Researcher: An aspartate sits just ahead of a run of valines on the target, a cupin type-2 domain-containing protein from Novosphingobium endophyticum, putting a charge beside a greasy patch.

The target sequence is: MPRSDALDFPRGGIQARYIELPKDELLAVYLQQGIPGHDAQGFHRTGTLDLVLLLEGRLRLLLDEGEVVLEPGDVVVQRDTNHAWRAGDDPARCFVVVSRPEDLP

The starting minibinder is: LRVPAKVVRPDLLVLKGRGGRFTPEEAEELVEALRSAGFDAYVVESEREAEEVLRELEEREEEAFVVRAGNIYLVVGR

A model of the two together, with the target as the first chain:
């Protein structure tokens, strides 16, 4: 599944990986097919603490209220936000660190 | 001249990089944000230093990772 941050790993654990987020045209195809844990617009909530470093591309972080535009070198640290990613016209590449802290579901 | 921007609220922090170039102040802010969020985080200037920090974290039985972010090496463990 493209752009899935929902990971099956132990509570208190940590994972890191490089990911590629699909451009909007391809994301739309995947959303029509259904992405586990995501709504029809690509929003999901993972119960995780996330560090996201944007390496290539441009990325919009959509939130329940508003959005943030990211460019290479930008970092997000987010805690159990309901969010969606939009890469626009080209794919985006990120380094992601994900942790499941004990005080989140 | 780019001015770093930071969005601060209980569940979201954003640090605006400069195309992957971090000033020492921006690097310290990143480390502080990671530590506040619960990571054991370090910034160093070379791969050699990053490997030394990684080894120390592994000796403390932490699971840790190294990532190069432009002009710095970030070591993140827990």
């Amino acid at each position: 599944m493209p752009r899935s941050d929902a990971l099956d790993f132990p509570r208190g654990g940590i994972q890191a990986r490089y990911i590629e987020l699909p451009k909007d045209e391809l994301l739309a195809v995947y959303l029509q097919q259904g992405i586990p844990g995501h709504d029809a617009q690509g929003f999901h909530r993972t119960g995780t603490l996330d560090l996201v470093l944007l390496l290539e591309g441009r990325l919009r972080l959509l939130l329940d209220e508003g959005e943030v535009v990211l460019e290479p070198g930008d970092v997000v640290v987010q805690r159990d936000t309901n969010h969606a990613w939009r890469a626009g016209d080209d794919p985006a590449r990120c380094f992601v660190v994900v942790s499941r802290p004990e005080d989140l579901p | 001249l780019r001015v770093p921007a930071k969005v601060v609220r209980p569940d979201l922090l954003v640090l605006k990089g400069r195309g992957g170039r971090f000033t020492p102040e921006e690097a310290e802010e990143l480390v502080e944000a990671l530590r506040s969020a619960g990571f054991d985080a370090y910034v160093v200037e070379s791969e050699r230093e990053a490997e030394e920090v990684l080894r120390e974290l592994e000796e403390r039985e932490e699971e840790a990772f190294v990532v190069r972010a432009g002009n710095i090496y970030l070591v993140v463990g827990r």

How do they meet?

Modeller: All the structures and binding outcomes here come from computation, and none from measurement. The binder's first strand pairs with the target backbone at V75 and V77, and binder K16 forms a salt bridge with that aspartate, target D74. The binder's first helix, a nearby loop and its later strands cover a hydrophobic face that includes target I14, L51 and F95.

Researcher: With the start as the current lead, what do L12F and F22M do together?

Modeller: Predicted affinity falls. Binder L12, in the first strand, rests against target Q78, while loop residue F22 grazes target G73 and V75. One site gains a bulky ring and the other loses one. The variant cannot be placed reliably, so neither substitution can be singled out.

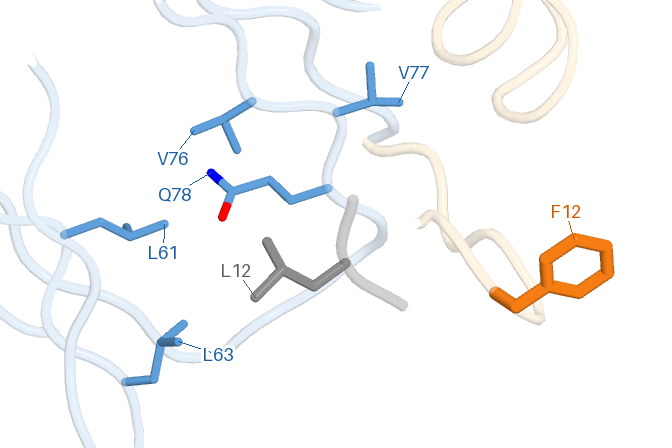
L12F overlaid on the earlier pose near target L63 and Q78, with the old side chain gray, the new one orange and target residues blue. Only one of the repeated predictions is pictured each time, with dashes for its possible hydrogen bonds; the text follows the consensus of the predictions, so the two can differ.

Researcher: What about L30E with L34A, in the first helix?

Modeller: The modelled interface deteriorates. These leucines cover target V75 and L51, respectively, and no dependable binding arrangement emerges without them. Adding a charge and shortening a side chain both plausibly suit this nonpolar surface poorly, though their effects are not separated.

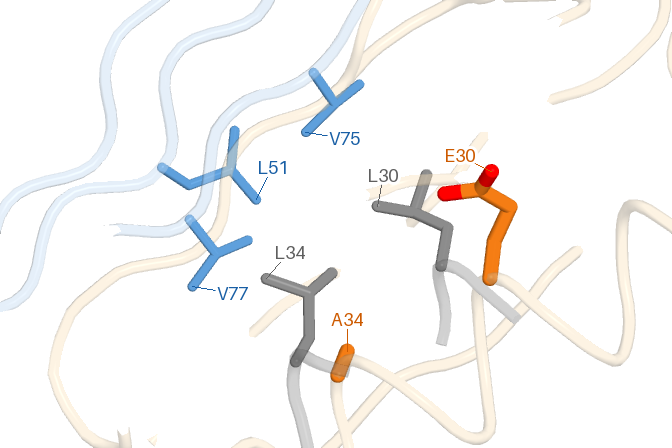
L30E and L34A on the earlier pose, beside target L51, V75 and V77.

Researcher: And F39Y, in the loop after that helix?

Modeller: Predicted affinity holds about level, and the substitution is not kept. Either ring lies against target I14 and V97, suggesting that the extra hydroxyl is tolerated but adds little.

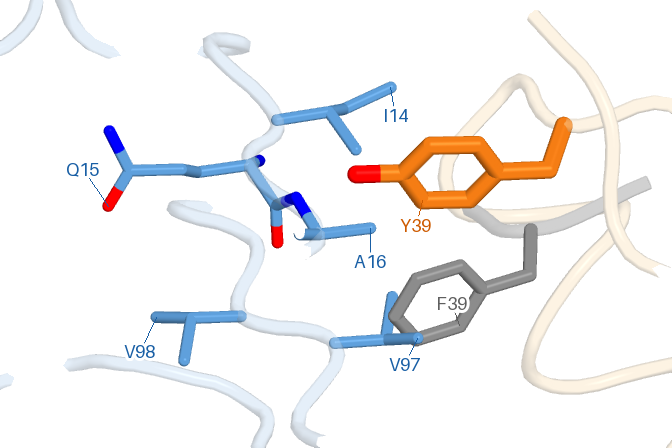
F39Y near target I14 and V97, with the old binder laid onto the new pose.

Researcher: Suppose F39Y comes with L12I.

Modeller: That pair is disfavored by the calculation. Since F39Y alone changes little, suspicion falls on L12I or the combination. Isoleucine reshapes the side chain that meets target Q78, but the variant's placement is too uncertain to show why that matters.

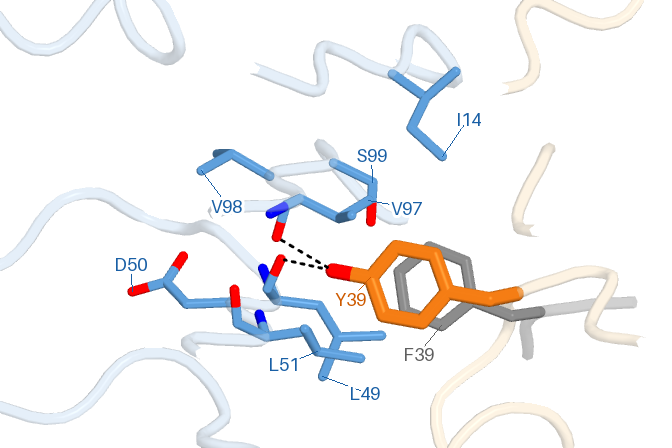
F39Y among target I14, L49, L51 and V97.

Researcher: How do L12D and L13E fare in the first strand?

Modeller: They lower predicted affinity. In the current lead, binder L12 touches target Q78, and binder L13 makes a backbone hydrogen bond with target V77. The new contacts are unresolved. Losing nonpolar packing at position 12 is one possible cause, but this trial cannot divide the blame.

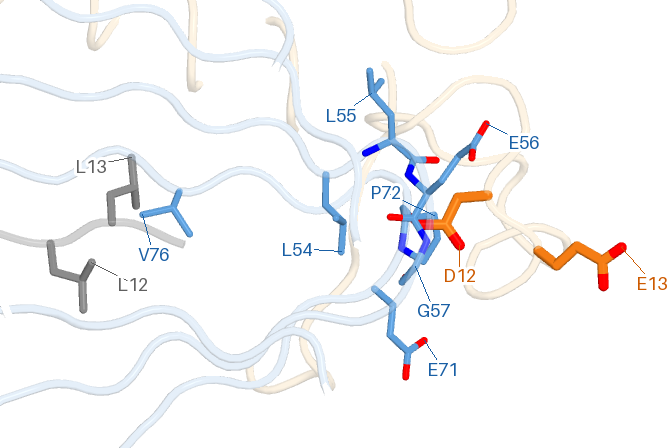
L12D and L13E on the earlier pose, with target L54, E56, E71 and V76.

Researcher: What happens with L12R and A69R?

Modeller: The calculation disfavors them and yields no trustworthy complex. Binder A69, in the third strand, only brushes target L53, while L12 lies on target Q78. A long, charged arginine could be awkward at either site.

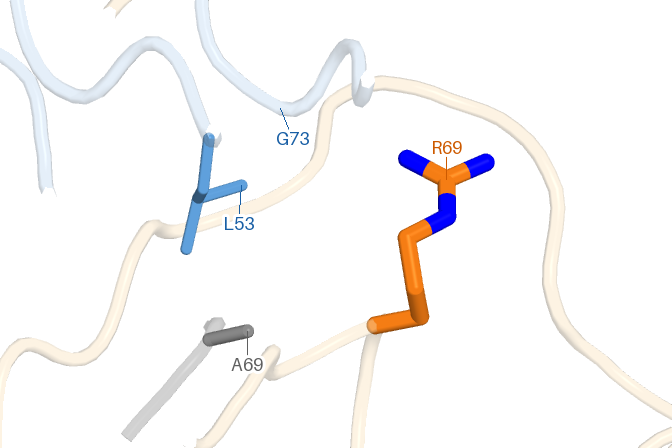
A69R on the earlier pose, near target L53 and G73.

Researcher: What does R78L do at the end of the binder's fourth strand?

Modeller: It leaves predicted affinity essentially unchanged. Arginine leans on target I14, and leucine reaches both I14 and A16. The added hydrophobic contact brings no evident benefit, so arginine stays.

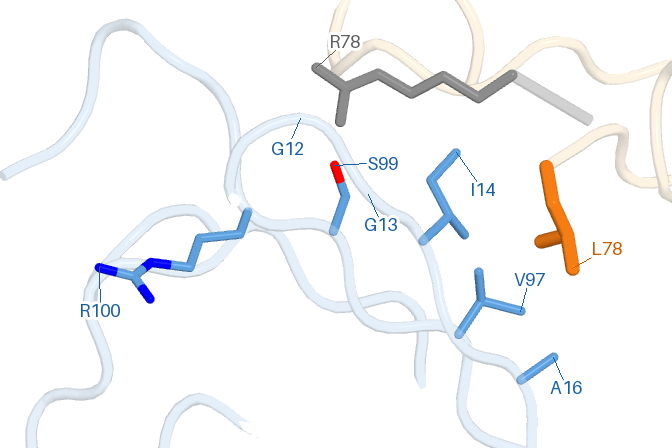
R78L with target I14, A16 and S99.

Researcher: And L74F, in the same strand?

Modeller: The modelled interface is about as good as before. Neither side chain keeps in steady touch with the target, which probably explains the indifference.

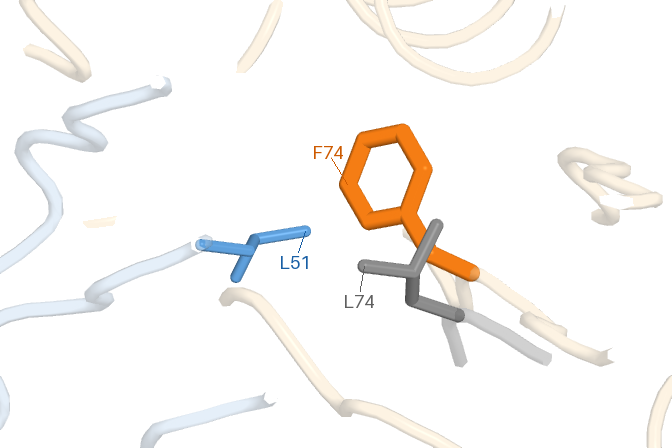
L74F shown with target L51.

Researcher: How does V67T with R78W compare?

Modeller: Predicted affinity hardly moves, and the start remains the current lead. In the third strand, binder V67 contacts target F95, whereas the more polar threonine contacts target L53. Tryptophan adds target A16 to the I14 contact, as leucine does. The substitutions could each be neutral or could offset one another.

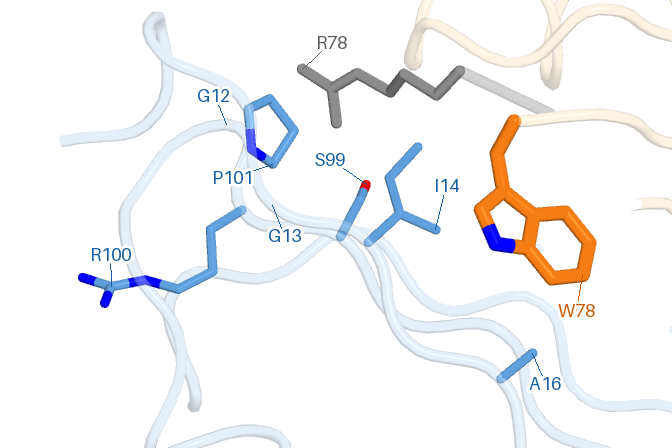
R78W near target I14, A16, S99 and P101.

Researcher: What about K16I and G17R, in the loop after the first strand?

Modeller: Predicted affinity drops. Binder K16 hydrogen-bonds to the backbone of target V69 and pairs with target D74, which also accepts a hydrogen bond from the backbone of binder G17. The variant has no reliable docking. Isoleucine cannot form the salt bridge, and replacing glycine may restrict the loop, so either could contribute.

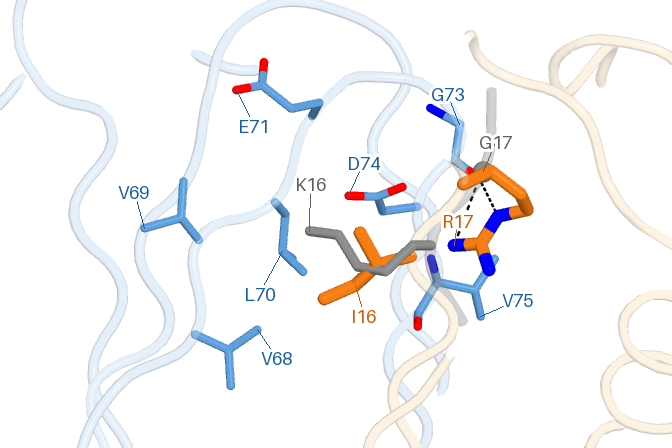
K16I and G17R beside target V69 and D74.

Researcher: What comes of R78Q?

Modeller: Predicted affinity rises, and this becomes the current lead. Glutamine trades arginine's packing against target I14 for a hydrogen bond to target S99. Elsewhere, binder L12 gains contact with target L63, binder L34 with target V77, and binder F39 with target D50. A neutral amide suits a serine hydroxyl, which may explain a gain that leucine and tryptophan miss, although the other new contacts could share in it.

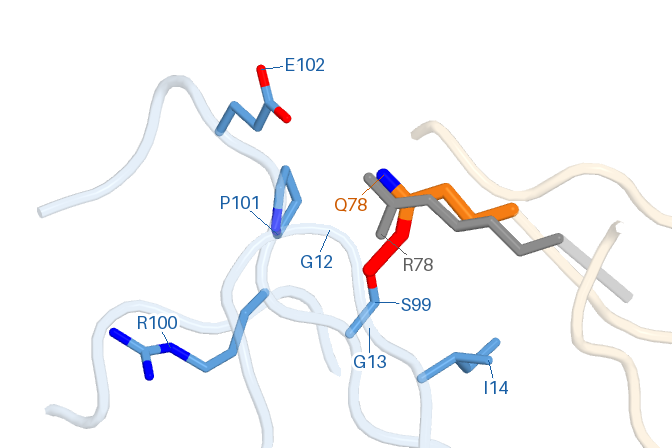
R78Q with target I14, S99 and P101.

Researcher: On that background, what do L12V and L13E do?

Modeller: The modelled interface improves greatly, and both are carried forward with Q78. The smaller valine keeps target L63 but loses target Q78 in this model. Glutamate preserves the bond to target V77, which needs only backbone atoms. Binder R9 now meets target L63, and binder A69 meets target L53. The strand may seat better, but neither substitution can take the credit alone. L13E is evidently acceptable here, which hints that aspartate is the trouble in the L12D and L13E pair.

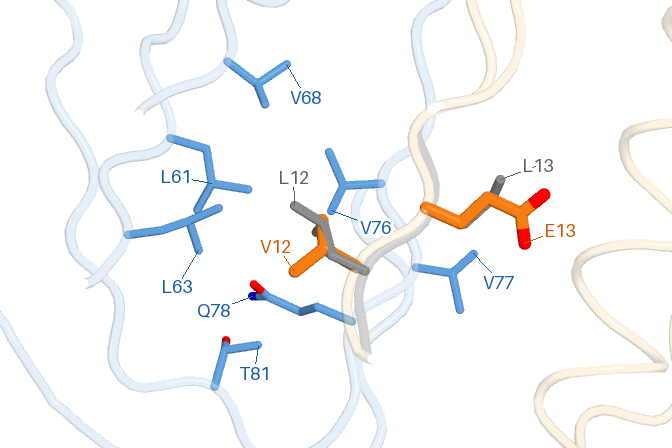
L12V and L13E near target L63, V77 and Q78.

Researcher: How does F65Y fare in the third strand?

Modeller: Predicted affinity falls sharply. Phenylalanine lies across target I14, Q15 and A16, while tyrosine only skims target A16 and F95. Binder F39, E63 and A69 lose contact with target L51, I14 and L53, respectively. Meanwhile binder L1 and V14 pick up target V77 and V76, and binder G20 gains a backbone bond with target P72. Such scattered changes suggest that the whole binder shifts, so a local objection to the hydroxyl is not established.

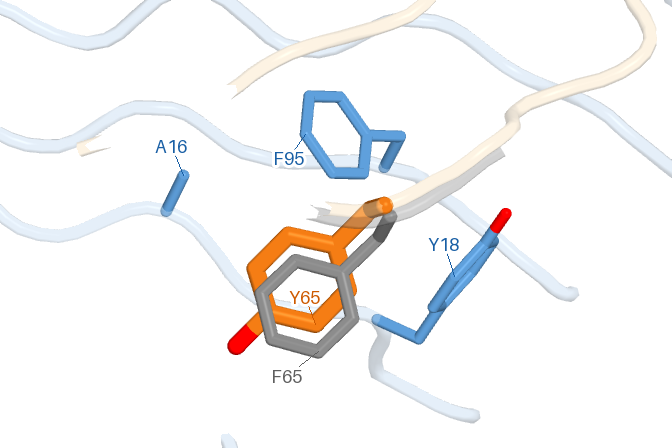
F65Y near target A16, Y18 and F95, with the old binder laid onto the new pose.

Researcher: What about F22M by itself?

Modeller: It is strongly disfavored by the calculation, with no credible bound arrangement. Binder F22 scarcely reaches target G73, so its contacts do not explain the loss. The ring might support the binder's own fold.

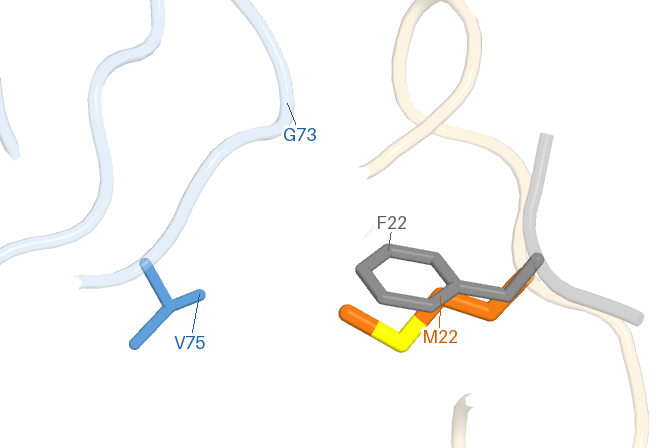
F22M beside target G73 and V75.

Researcher: And V12L together with V67I?

Modeller: The modelled interface deteriorates severely. Binder V12 sits against target L63, and binder V67 against target L53 and F95. Each substitution adds a carbon and might crowd a snug fit, but without a dependable placement the cause stays open.

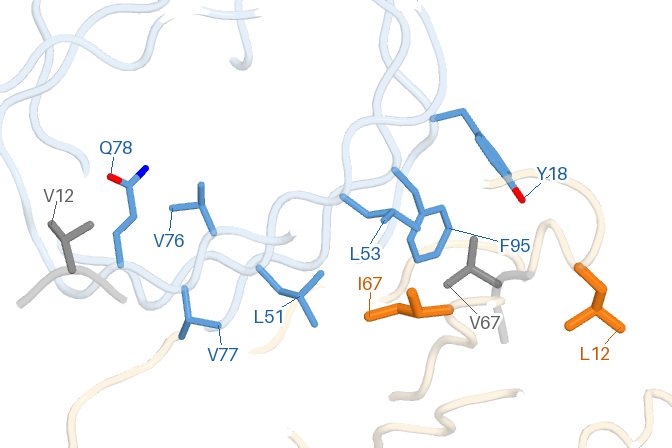
V12L and V67I on the earlier pose, with target L53, Q78 and F95.

Researcher: What does V76F do in the binder's fourth strand?

Modeller: It brings a large fall in predicted affinity. Valine touches target L51, whereas phenylalanine reaches target F95. Binder V14 gains target V76, but binder F39 loses target L49 and L51, and binder E63 loses target I14. The larger ring seems to make its contact at the expense of neighboring packing.

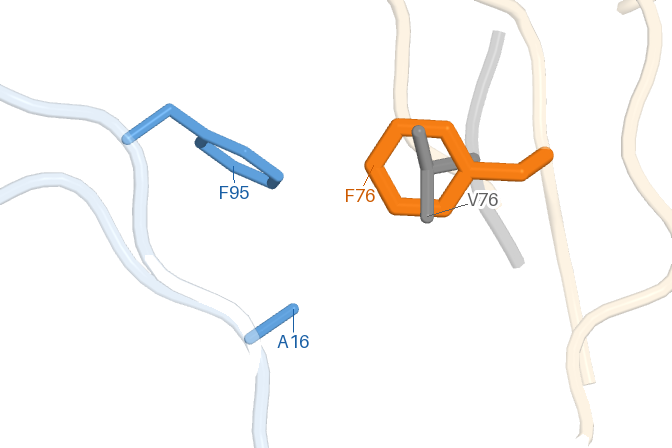
V76F near target A16 and F95, with the old binder laid onto the new pose.

Researcher: How about G38M, just past the first helix?

Modeller: The calculation disfavors it heavily and cannot settle the binder on the target. Glycine makes only glancing contact with target L49. It may allow a turn that positions binder F39 and that methionine would strain, though this is an inference.

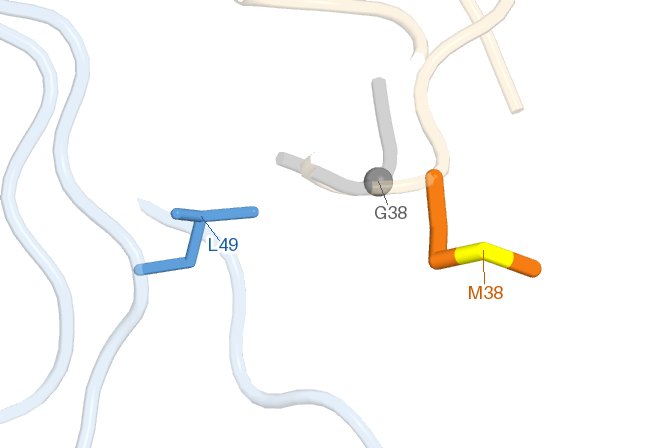
G38M on the earlier pose, next to target L49.

Researcher: What follows from L15F with K16R?

Modeller: Predicted affinity rises, and both join the current lead. Binder F15 retains the first strand's backbone bond to target V75. Like lysine, R16 bonds to the backbone of target V69 and forms a salt bridge with target D74. Binder A69 and V76 actually lose their contacts with target L53 and L51, so the contacts do not explain the gain. Arginine's broader charged group or the larger ring might help, but neither is isolated.

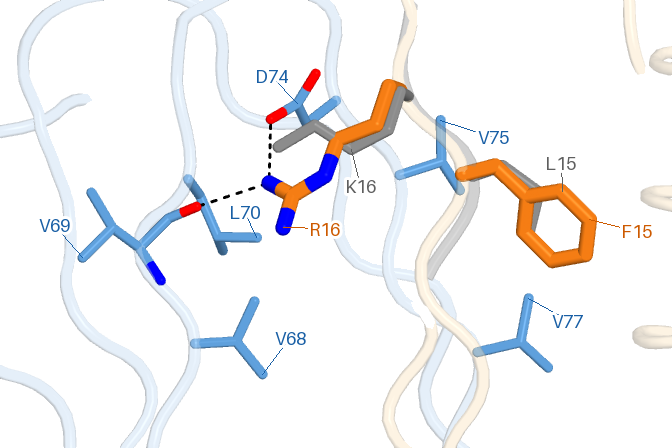
L15F and K16R with target V69, D74 and V75.

Researcher: What do V7R and F65Y do to this design?

Modeller: Predicted affinity stays about the same, and neither is kept. Binder position 7, in a loop, has no lasting target contact as valine or arginine. Tyrosine now covers target I14, Q15 and A16 just as phenylalanine does. Its earlier penalty therefore appears to depend on the surrounding sequence.

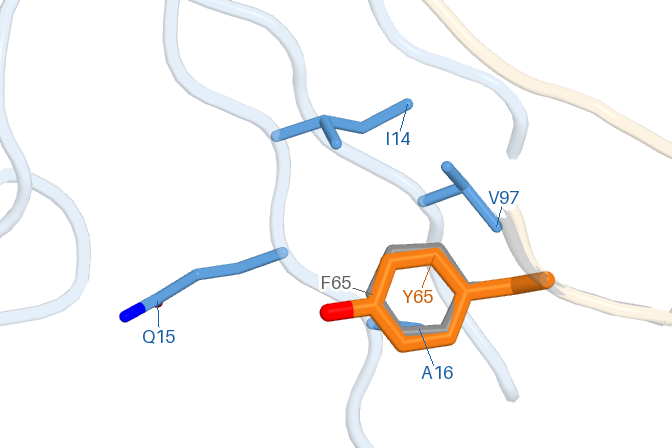
F65Y beside target I14, Q15 and A16.

Researcher: Which design comes out best overall?

Modeller: The one carrying L12V, L13E, L15F, K16R and R78Q. Its predicted affinity is far above that of the start, and its interface is modelled with confidence.

Its sequence is: LRVPAKVVRPDVEVFRGRGGRFTPEEAEELVEALRSAGFDAYVVESEREAEEVLRELEEREEEAFVVRAGNIYLVVGQ

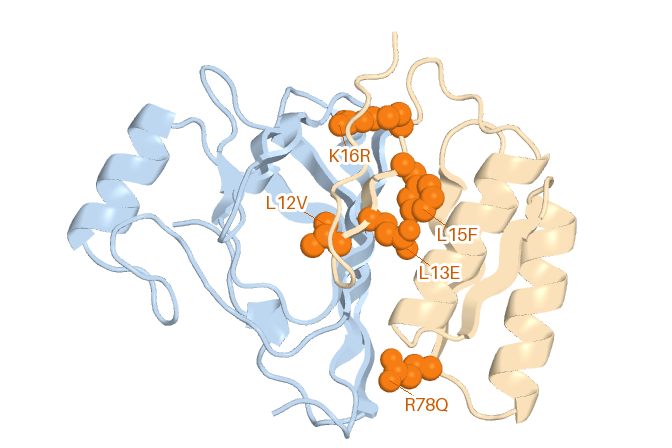
The whole final complex, with the target pale blue, the binder pale orange and side chains that differ from the start as orange spheres.

Researcher: So what does this target want from a binder?

Modeller: The predictions favor a paired strand, with binder positions 11, 13 and 15 bonding to the backbone of target R79, V77 and V75. They favor a compact valine at 12, against target L63, together with glutamate at 13. They also favor phenylalanine at 15 together with arginine at 16, whose positive charge meets target D74 alongside the backbone of binder G17.

Beside that strand, the favored designs keep nonpolar cover: binder L30 and L34 over target V75, V77 and L51, aromatic rings at 39 and 65 around target I14, and a small side chain at 67 by target F95. At binder position 78, a glutamine that bonds to target S99 is preferred to extra hydrophobic bulk.

The predictions argue against methionine in place of binder F22 or G38, even though both hardly meet the target, and against phenylalanine at 76. Tyrosine at 65 is a risk with no evident reward. With less certainty, because the evidence comes from paired substitutions, they also discourage larger or charged residues at 12, stripping the helix of its contacting leucines, and giving up the positive charge and glycine at 16 and 17.